The target is coenzyme PQQ synthesis protein D (PqqD) from Desulfitobacteriaceae.

Target sequence: MSSKSERIGLDSCVGRPKELPTAEVGGEVVMMSLDKGKYFALDSVGSRIWELMEKPQTVKEIIQCLLEEYEVDEQTCRNNVLEFLNKLDEEGLMELIEDR

Starting nanobody, numbered sequentially along the chain: QVQLQESGGGLVQAGGSLRLSCAASGHTVILNAVGWFRQAPGKEREFVGAIKLLFGTASYADSVKDRFTISRDNAKNTVYLEMNNLKPEDTAVYYCAALAGPSYPYGEPEVYDYWGQGTQVTVSS

Here is the predicted structure of the unmutated complex.
Amino acid sequence: MSSKSERIGLDSCVGRPKELPTAEVGGEVVMMSLDKGKYFALDSVGSRIWELMEKPQTVKEIIQCLLEEYEVDEQTCRNNVLEFLNKLDEEGLMELIEDR
Amino acid sequence: QVQLQESGGGLVQAGGSLRLSCAASGHTVILNAVGWFRQAPGKEREFVGAIKLLFGTASYADSVKDRFTISRDNAKNTVYLEMNNLKPEDTAVYYCAALAGPSYPYGEPEVYDYWGQGTQVTVSS
């Protein structure tokens, strides 16, 4: 299955991978990719996105929630959330949920 | 590993402006923030400002707050420090640093995982 950025759009439904080791440090998420032997830390906004992904969510729903919680314009939020999710996808740190 | 390279330093007269760049390469890790620090001869390394990368939110030391601006260009994987109304006391080596770890006080150099080599800024009166 392709991990290219074009497969993630506003209507894509995203969720957490199963069996991903995580921890919280000061309310922020740290994840470990056992396959790659790497650590990935999220800041407060990234951790909030991770929190929203506890249940499957569309990217649009995530963006709408963030726009209500943060002082950020819609274009910046949309572009940067998509960029962030593409980075998570490239590292196997999210799942694209194709059918519900 | 991430490598950081500063550029744009130089000599400028008081009241002038200068823009520094911090380019990141070798980037296979999620970076959470970029900070700018400076060190004048005989002084400790001093926090200048930082930008959280996900939403572009910047914070600044009080001494530079109304004169300096930090921004990013996602397409170039580059963070900028725009310095206006420069004063001789701004003379220092300027360093960019990147944080891949959890959020800590961004003003603490010890929390940053990657550092550039520094670029000299000299402000003459």

All structures and binding outcomes here are computed predictions, not measurements.

## Design 1

Q: The nanobody's Lys52, in CDR2, grazes the target's Asp43 and Ser44, while Tyr104, in CDR3, makes no lasting contact. What does Lys52Arg + Tyr104Asp do?

A: It scores above the start and becomes the parent sequence, the base for further edits. Arg52 forms a salt bridge with Asp43, and Asp104 stays clear of the target. A backbone hydrogen bond to the target's Asn80 also shifts from Leu54 to Phe55. Arginine's reach may explain the gain, though neither edit is tested alone.

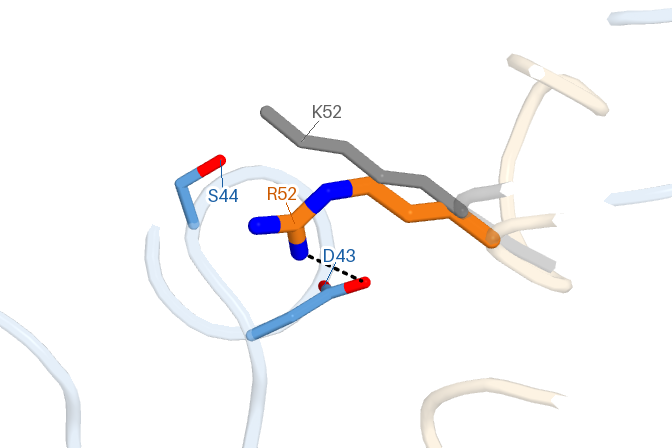
Lys52Arg beside the target's Asp43 and Ser44, with the old side chain gray, the new one orange and target residues blue. Throughout, dashed lines are the polar contacts of just the one model drawn; the discussion ignores those that don't recur across predictions.

## Design 2

Q: Ile30, in CDR1, rests against the target's Phe40 and Leu42, and Arg52 pairs with its Asp43. How does Ile30Arg + Arg52Tyr fare?

A: It scores far below the parent sequence, with no reliable binding pose. Putting a charge against hydrophobic residues and giving up the salt bridge could both hurt.

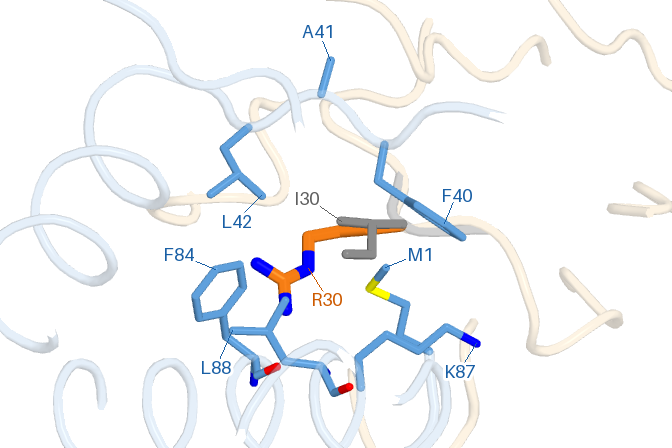
Ile30Arg overlaid on the earlier pose, near the target's Phe40, Leu42 and Leu88.

## Design 3

Q: Phe55, in CDR2, nestles among the target's Val45, Leu66, Tyr70, Val72, Cys77 and Asn80. What happens with Phe55Ile?

A: The design scores below the parent sequence, and its placement is uncertain. Isoleucine is hydrophobic too, but probably fills this pocket less well than a flat ring.

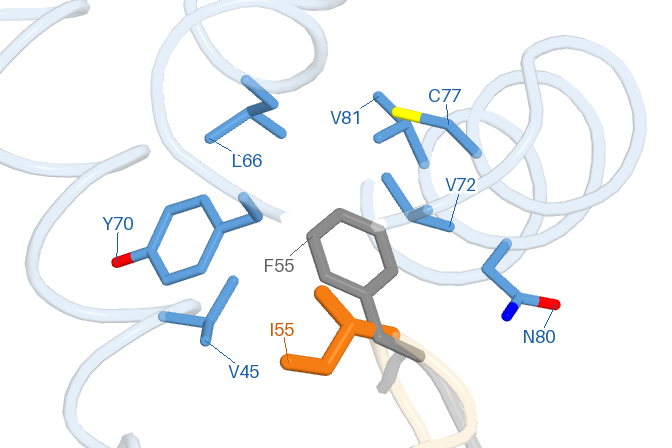
Phe55Ile among the target's Val45, Leu66, Tyr70, Val72 and Cys77.

## Design 4

Q: Neither Leu31 in CDR1 nor Gly56 in CDR2 keeps hold of the target. What comes of Leu31Glu + Gly56Leu?

A: The pair scores far below the parent sequence and docks unconvincingly. Contacts don't explain this, but either residue may help shape its loop.

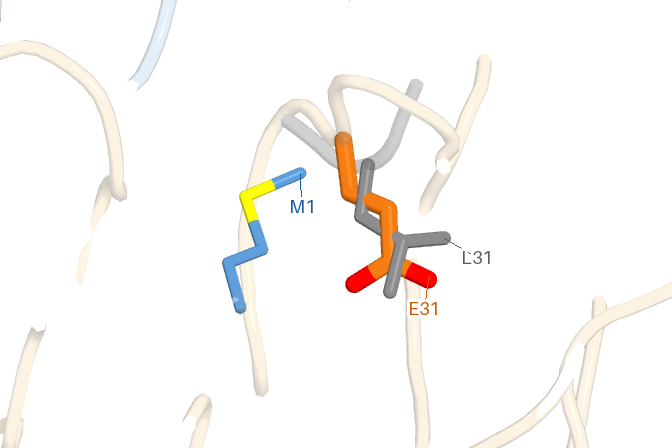
Leu31Glu overlaid on the earlier pose, near the target's Met1.

## Design 5

Q: In CDR1, Ile30 touches the target's Phe40 and Leu42. Asn32 hydrogen-bonds to the target's Ala41 backbone and lies against Leu42 and Asp43. What about Ile30Tyr + Asn32Glu?

A: This scores far below the parent sequence, without a dependable pose. Tyrosine may be too bulky, while glutamate cannot donate a side-chain hydrogen bond and could repel Asp43.

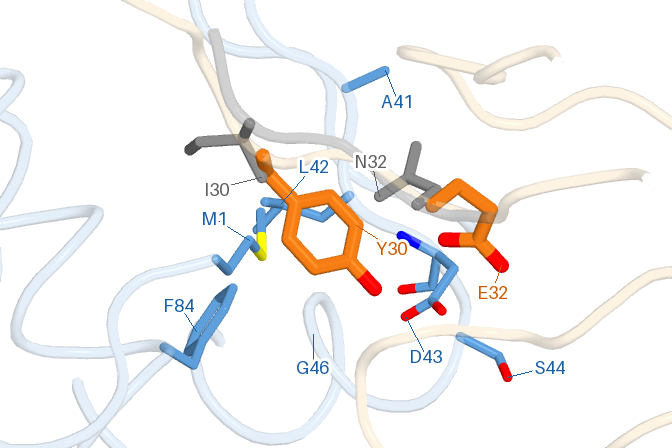
Ile30Tyr + Asn32Glu overlaid on the earlier pose, near the target's Ala41, Leu42 and Asp43.

## Design 6

Q: Ile30 meets the target's Phe40 and Leu42, and Phe55 fills its pocket around Val45 and Tyr70. Where does Ile30Asn + Phe55Tyr land?

A: It scores far below the parent sequence, and no clear pose emerges. Both edits add polar groups to largely hydrophobic contacts, which is probably costly.

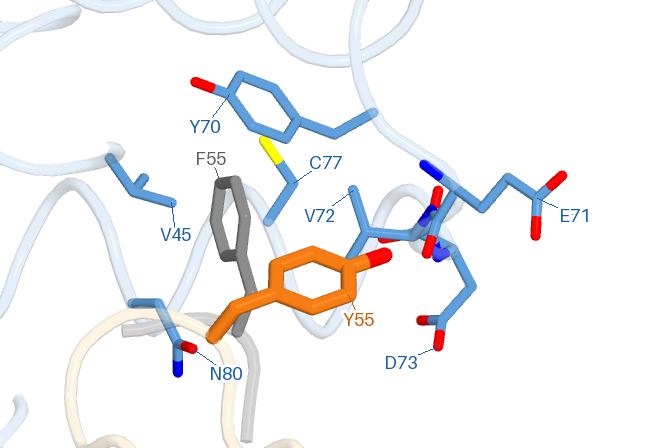
Phe55Tyr overlaid on the earlier pose, near the target's Val45, Tyr70, Val72 and Cys77.

## Design 7

Q: Pro102, in CDR3, leans on the target's Ala41. What does Pro102Gly change?

A: The design scores above the parent sequence and replaces it. Gly102 only brushes the target's Glu28, Ala41 and Leu42, but neighboring Ser103 gains a backbone hydrogen bond to Glu28, and Phe55 reaches the target's Val81. Removing proline's rigid ring may let the loop settle better.

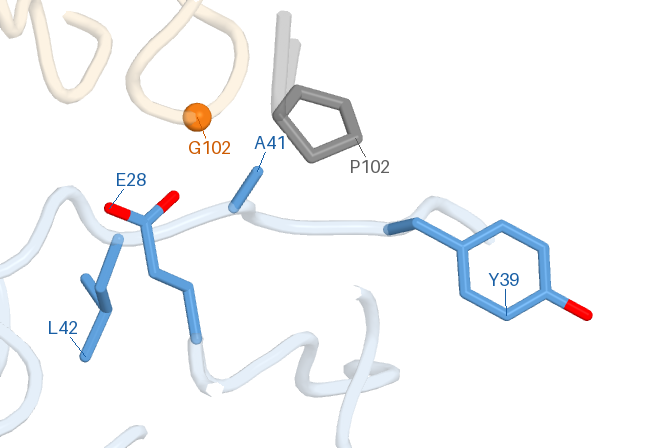
Pro102Gly beside the target's Glu28, Ala41 and Leu42.

## Design 8

Q: Arg52 now pairs with the target's Asp43, hydrogen-bonds to Ser44 and touches Val45. Glu108, in CDR3, has no regular partner on the target. How does Arg52Lys + Glu108Gly do?

A: It scores far below the parent sequence, with the pose in doubt. Lysine keeps the charge but offers fewer hydrogen bonds. The starting design did dock with Lys52, however, so a loosened CDR3 may also contribute.

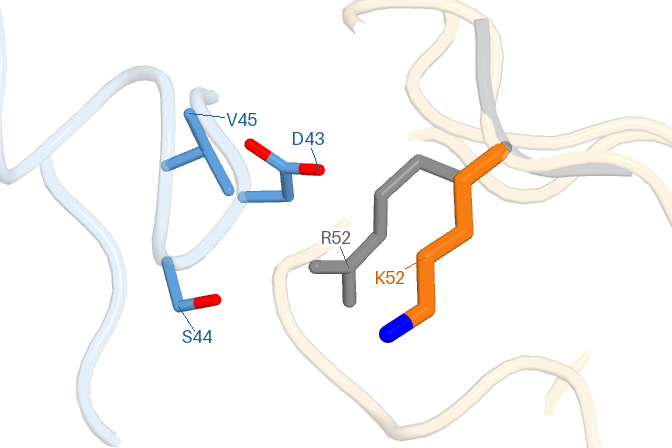
Arg52Lys beside the target's Asp43, Ser44 and Val45.

## Design 9

Q: Arg52 engages the target's Asp43, Ser44 and Val45, while Gly101, in CDR3, skims its Ala41. What follows from Arg52Tyr + Gly101Ser?

A: The result scores far below the parent sequence and lacks a trustworthy pose. Tyrosine cannot make the salt bridge, and serine may crowd Ala41.

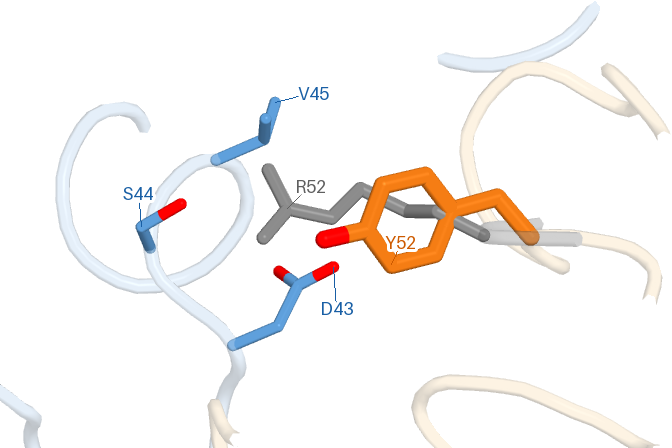
Arg52Tyr beside the target's Asp43, Ser44 and Val45.

## Design 10

Q: Gly101 makes only light contact with the target's Ala41. What does Gly101Ala do alone?

A: It scores far below the parent sequence, and the docking is unreliable. One methyl group makes the difference, suggesting either a very tight space or a backbone shape that needs glycine.

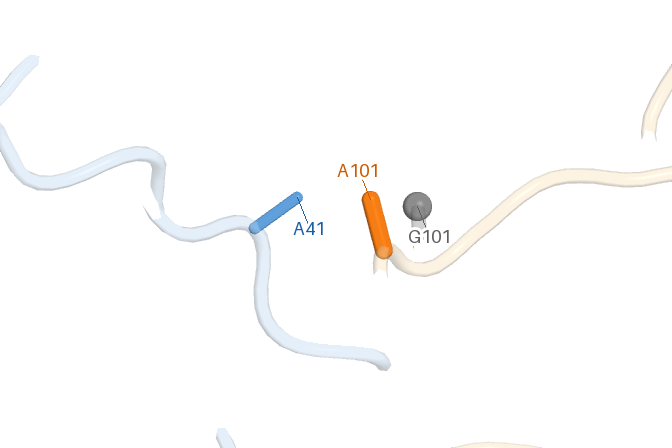
Gly101Ala overlaid on the earlier pose, beside the target's Ala41.

## Design 11

Q: Asn32 bonds to the target's Ala41 backbone and touches Asp43. Leu53, in CDR2, just reaches the target's Asn80. How does Asn32Ser + Leu53Met compare?

A: The design scores far below the parent sequence, with no settled pose. Serine may be too short for the hydrogen bond, though methionine's part cannot be separated out.

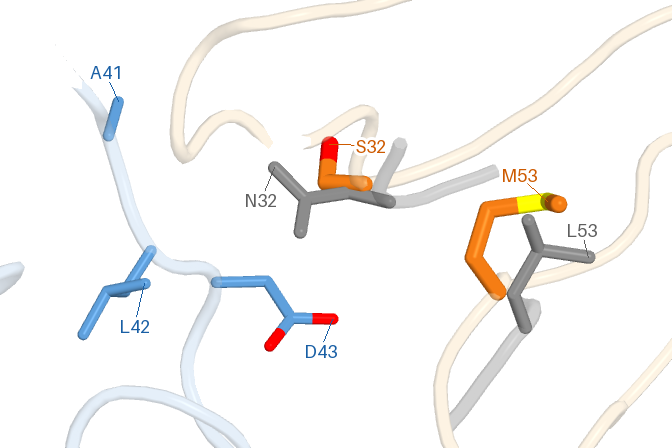
Asn32Ser + Leu53Met, with the target's Ala41, Leu42 and Asp43.

## Design 12

Q: Leu54, in CDR2, sits against the target's Val45, Ile49, Asn80 and Phe84, with Phe55 in the adjoining pocket. What is the effect of Leu54Ser + Phe55Trp?

A: It scores far below the parent sequence and cannot be placed with confidence. Serine likely leaves hydrophobic surface uncovered, and tryptophan may overfill the pocket.

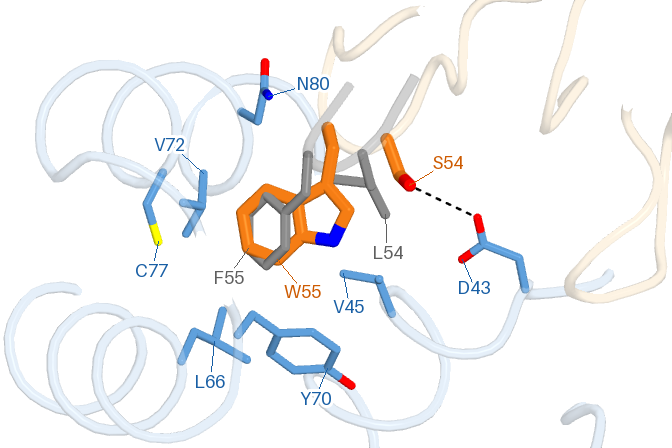
Leu54Ser + Phe55Trp near the target's Val45, Leu66, Tyr70 and Asn80.

## Design 13

Q: Val111, in CDR3, has no sustained contact with the target. How does Val111Asn turn out?

A: It scores above the parent sequence and is carried forward. Asn111 also stays off the target, and Ser103 loses its hydrogen bonds to the target's Glu28. The contacts don't account for the gain.

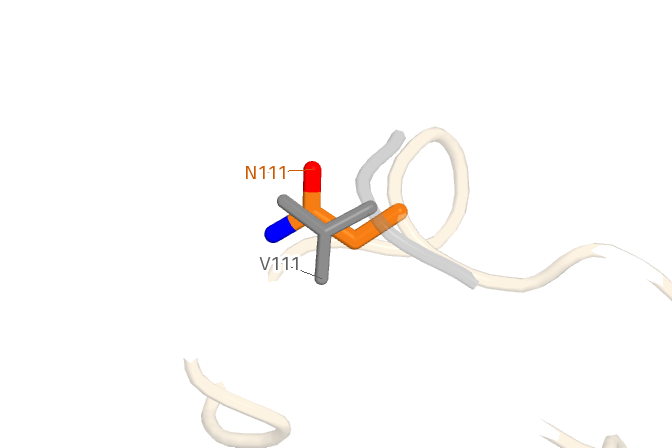
Val111Asn, with no target residue close enough to draw.

## Design 14

Q: Leu54 covers the target's Val45, Ile49, Asn80 and Phe84, and Gly101 lies by its Ala41. What does Leu54Trp + Gly101Phe bring?

A: This pair scores far below the parent sequence and yields no credible pose. Since alanine at 101 already scored poorly, phenylalanine could explain the drop, leaving tryptophan's effect unclear.

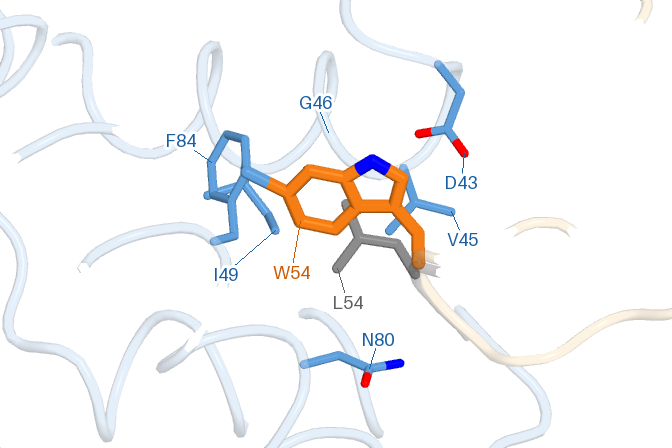
Leu54Trp among the target's Val45, Ile49, Asn80 and Phe84.

## Design 15

Q: Val29, in CDR1, grazes the target's Phe40 and Glu91, and Glu108 makes no stable contact. What happens with Val29Gly + Glu108Arg?

A: The design scores far above the parent sequence and takes its place. Gly29 lightly meets the target's Lys87 and Glu91, while Arg108 stays off the interface. Thr28 gains a hydrogen bond to Lys87, and Ile30 trades the target's Leu42 for Lys87 and Leu88. Glycine may let CDR1 settle against that helix, and arginine's charge may suit this acidic target. Neither edit is isolated.

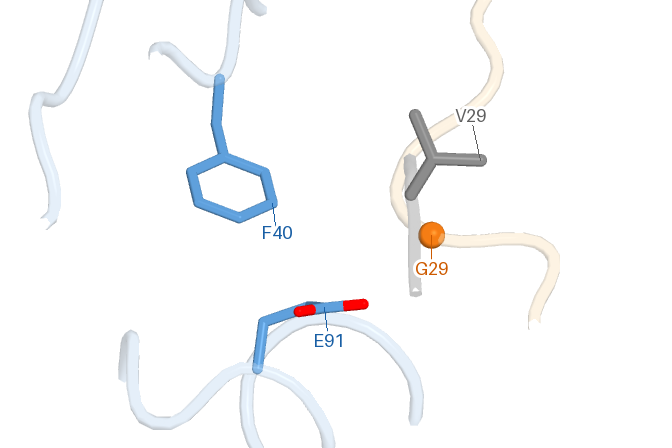
Val29Gly near the target's Phe40 and Glu91.

## Design 16

Q: Gly29 is in light contact with the target's Lys87 and Glu91. What does Gly29Phe do?

A: It scores far below the parent sequence, and the pose becomes uncertain. Earlier designs docked with valine here, so the large ring may simply hold CDR1 away from the helix.

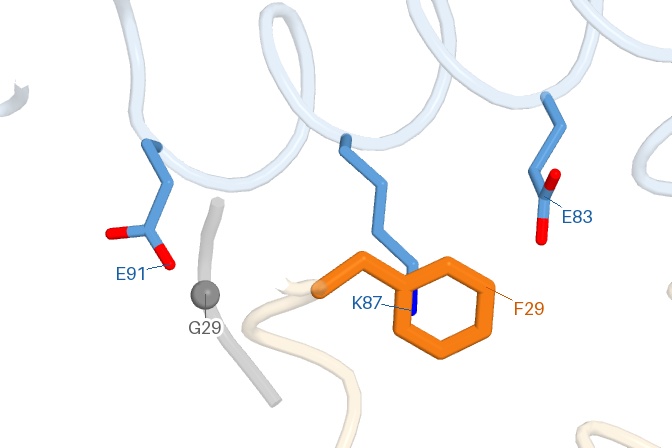
Gly29Phe overlaid on the earlier pose, near the target's Glu83, Lys87 and Glu91.

## What the predictions favor

Design 15 is the best overall, scoring far above the start with a confidently predicted interface. It carries Val29Gly + Lys52Arg + Pro102Gly + Tyr104Asp + Glu108Arg + Val111Asn.

Final sequence: QVQLQESGGGLVQAGGSLRLSCAASGHTGILNAVGWFRQAPGKEREFVGAIRLLFGTASYADSVKDRFTISRDNAKNTVYLEMNNLKPEDTAVYYCAALAGGSDPYGRPENYDYWGQGTQVTVSS

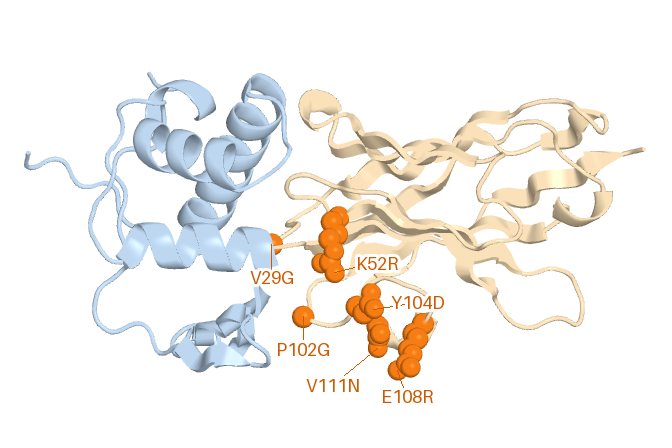
The final complex, with the target pale blue, the nanobody pale orange and side chains that differ from the start as orange spheres.

The predictions favor a hydrophobic center, with the nanobody's Leu54 against the target's Val45, Ile49 and Phe84, and Phe55 in the pocket lined by Val45, Leu66, Tyr70, Val72, Cys77 and Val81. Nearby, the nanobody's Ile30 covers the target's Phe40, Lys87 and Leu88.

Around this center, they favor matched polar partners. The nanobody's Arg52 and framework Arg72 form salt bridges with the target's Asp43 and Glu83. Its His27, Thr28 and Asn32 hydrogen-bond to the target's Glu91, Lys87 and Ala41 backbone, respectively. Glycine is favored at nanobody positions 29, 101 and 102, probably for room or flexibility.

Single edits argue against isoleucine at 55, a bulky ring at 29 and even alanine at 101. Paired edits suggest, less firmly, avoiding polar or oversized residues at 30, 54 and 55, and keeping Asn32 and Arg52.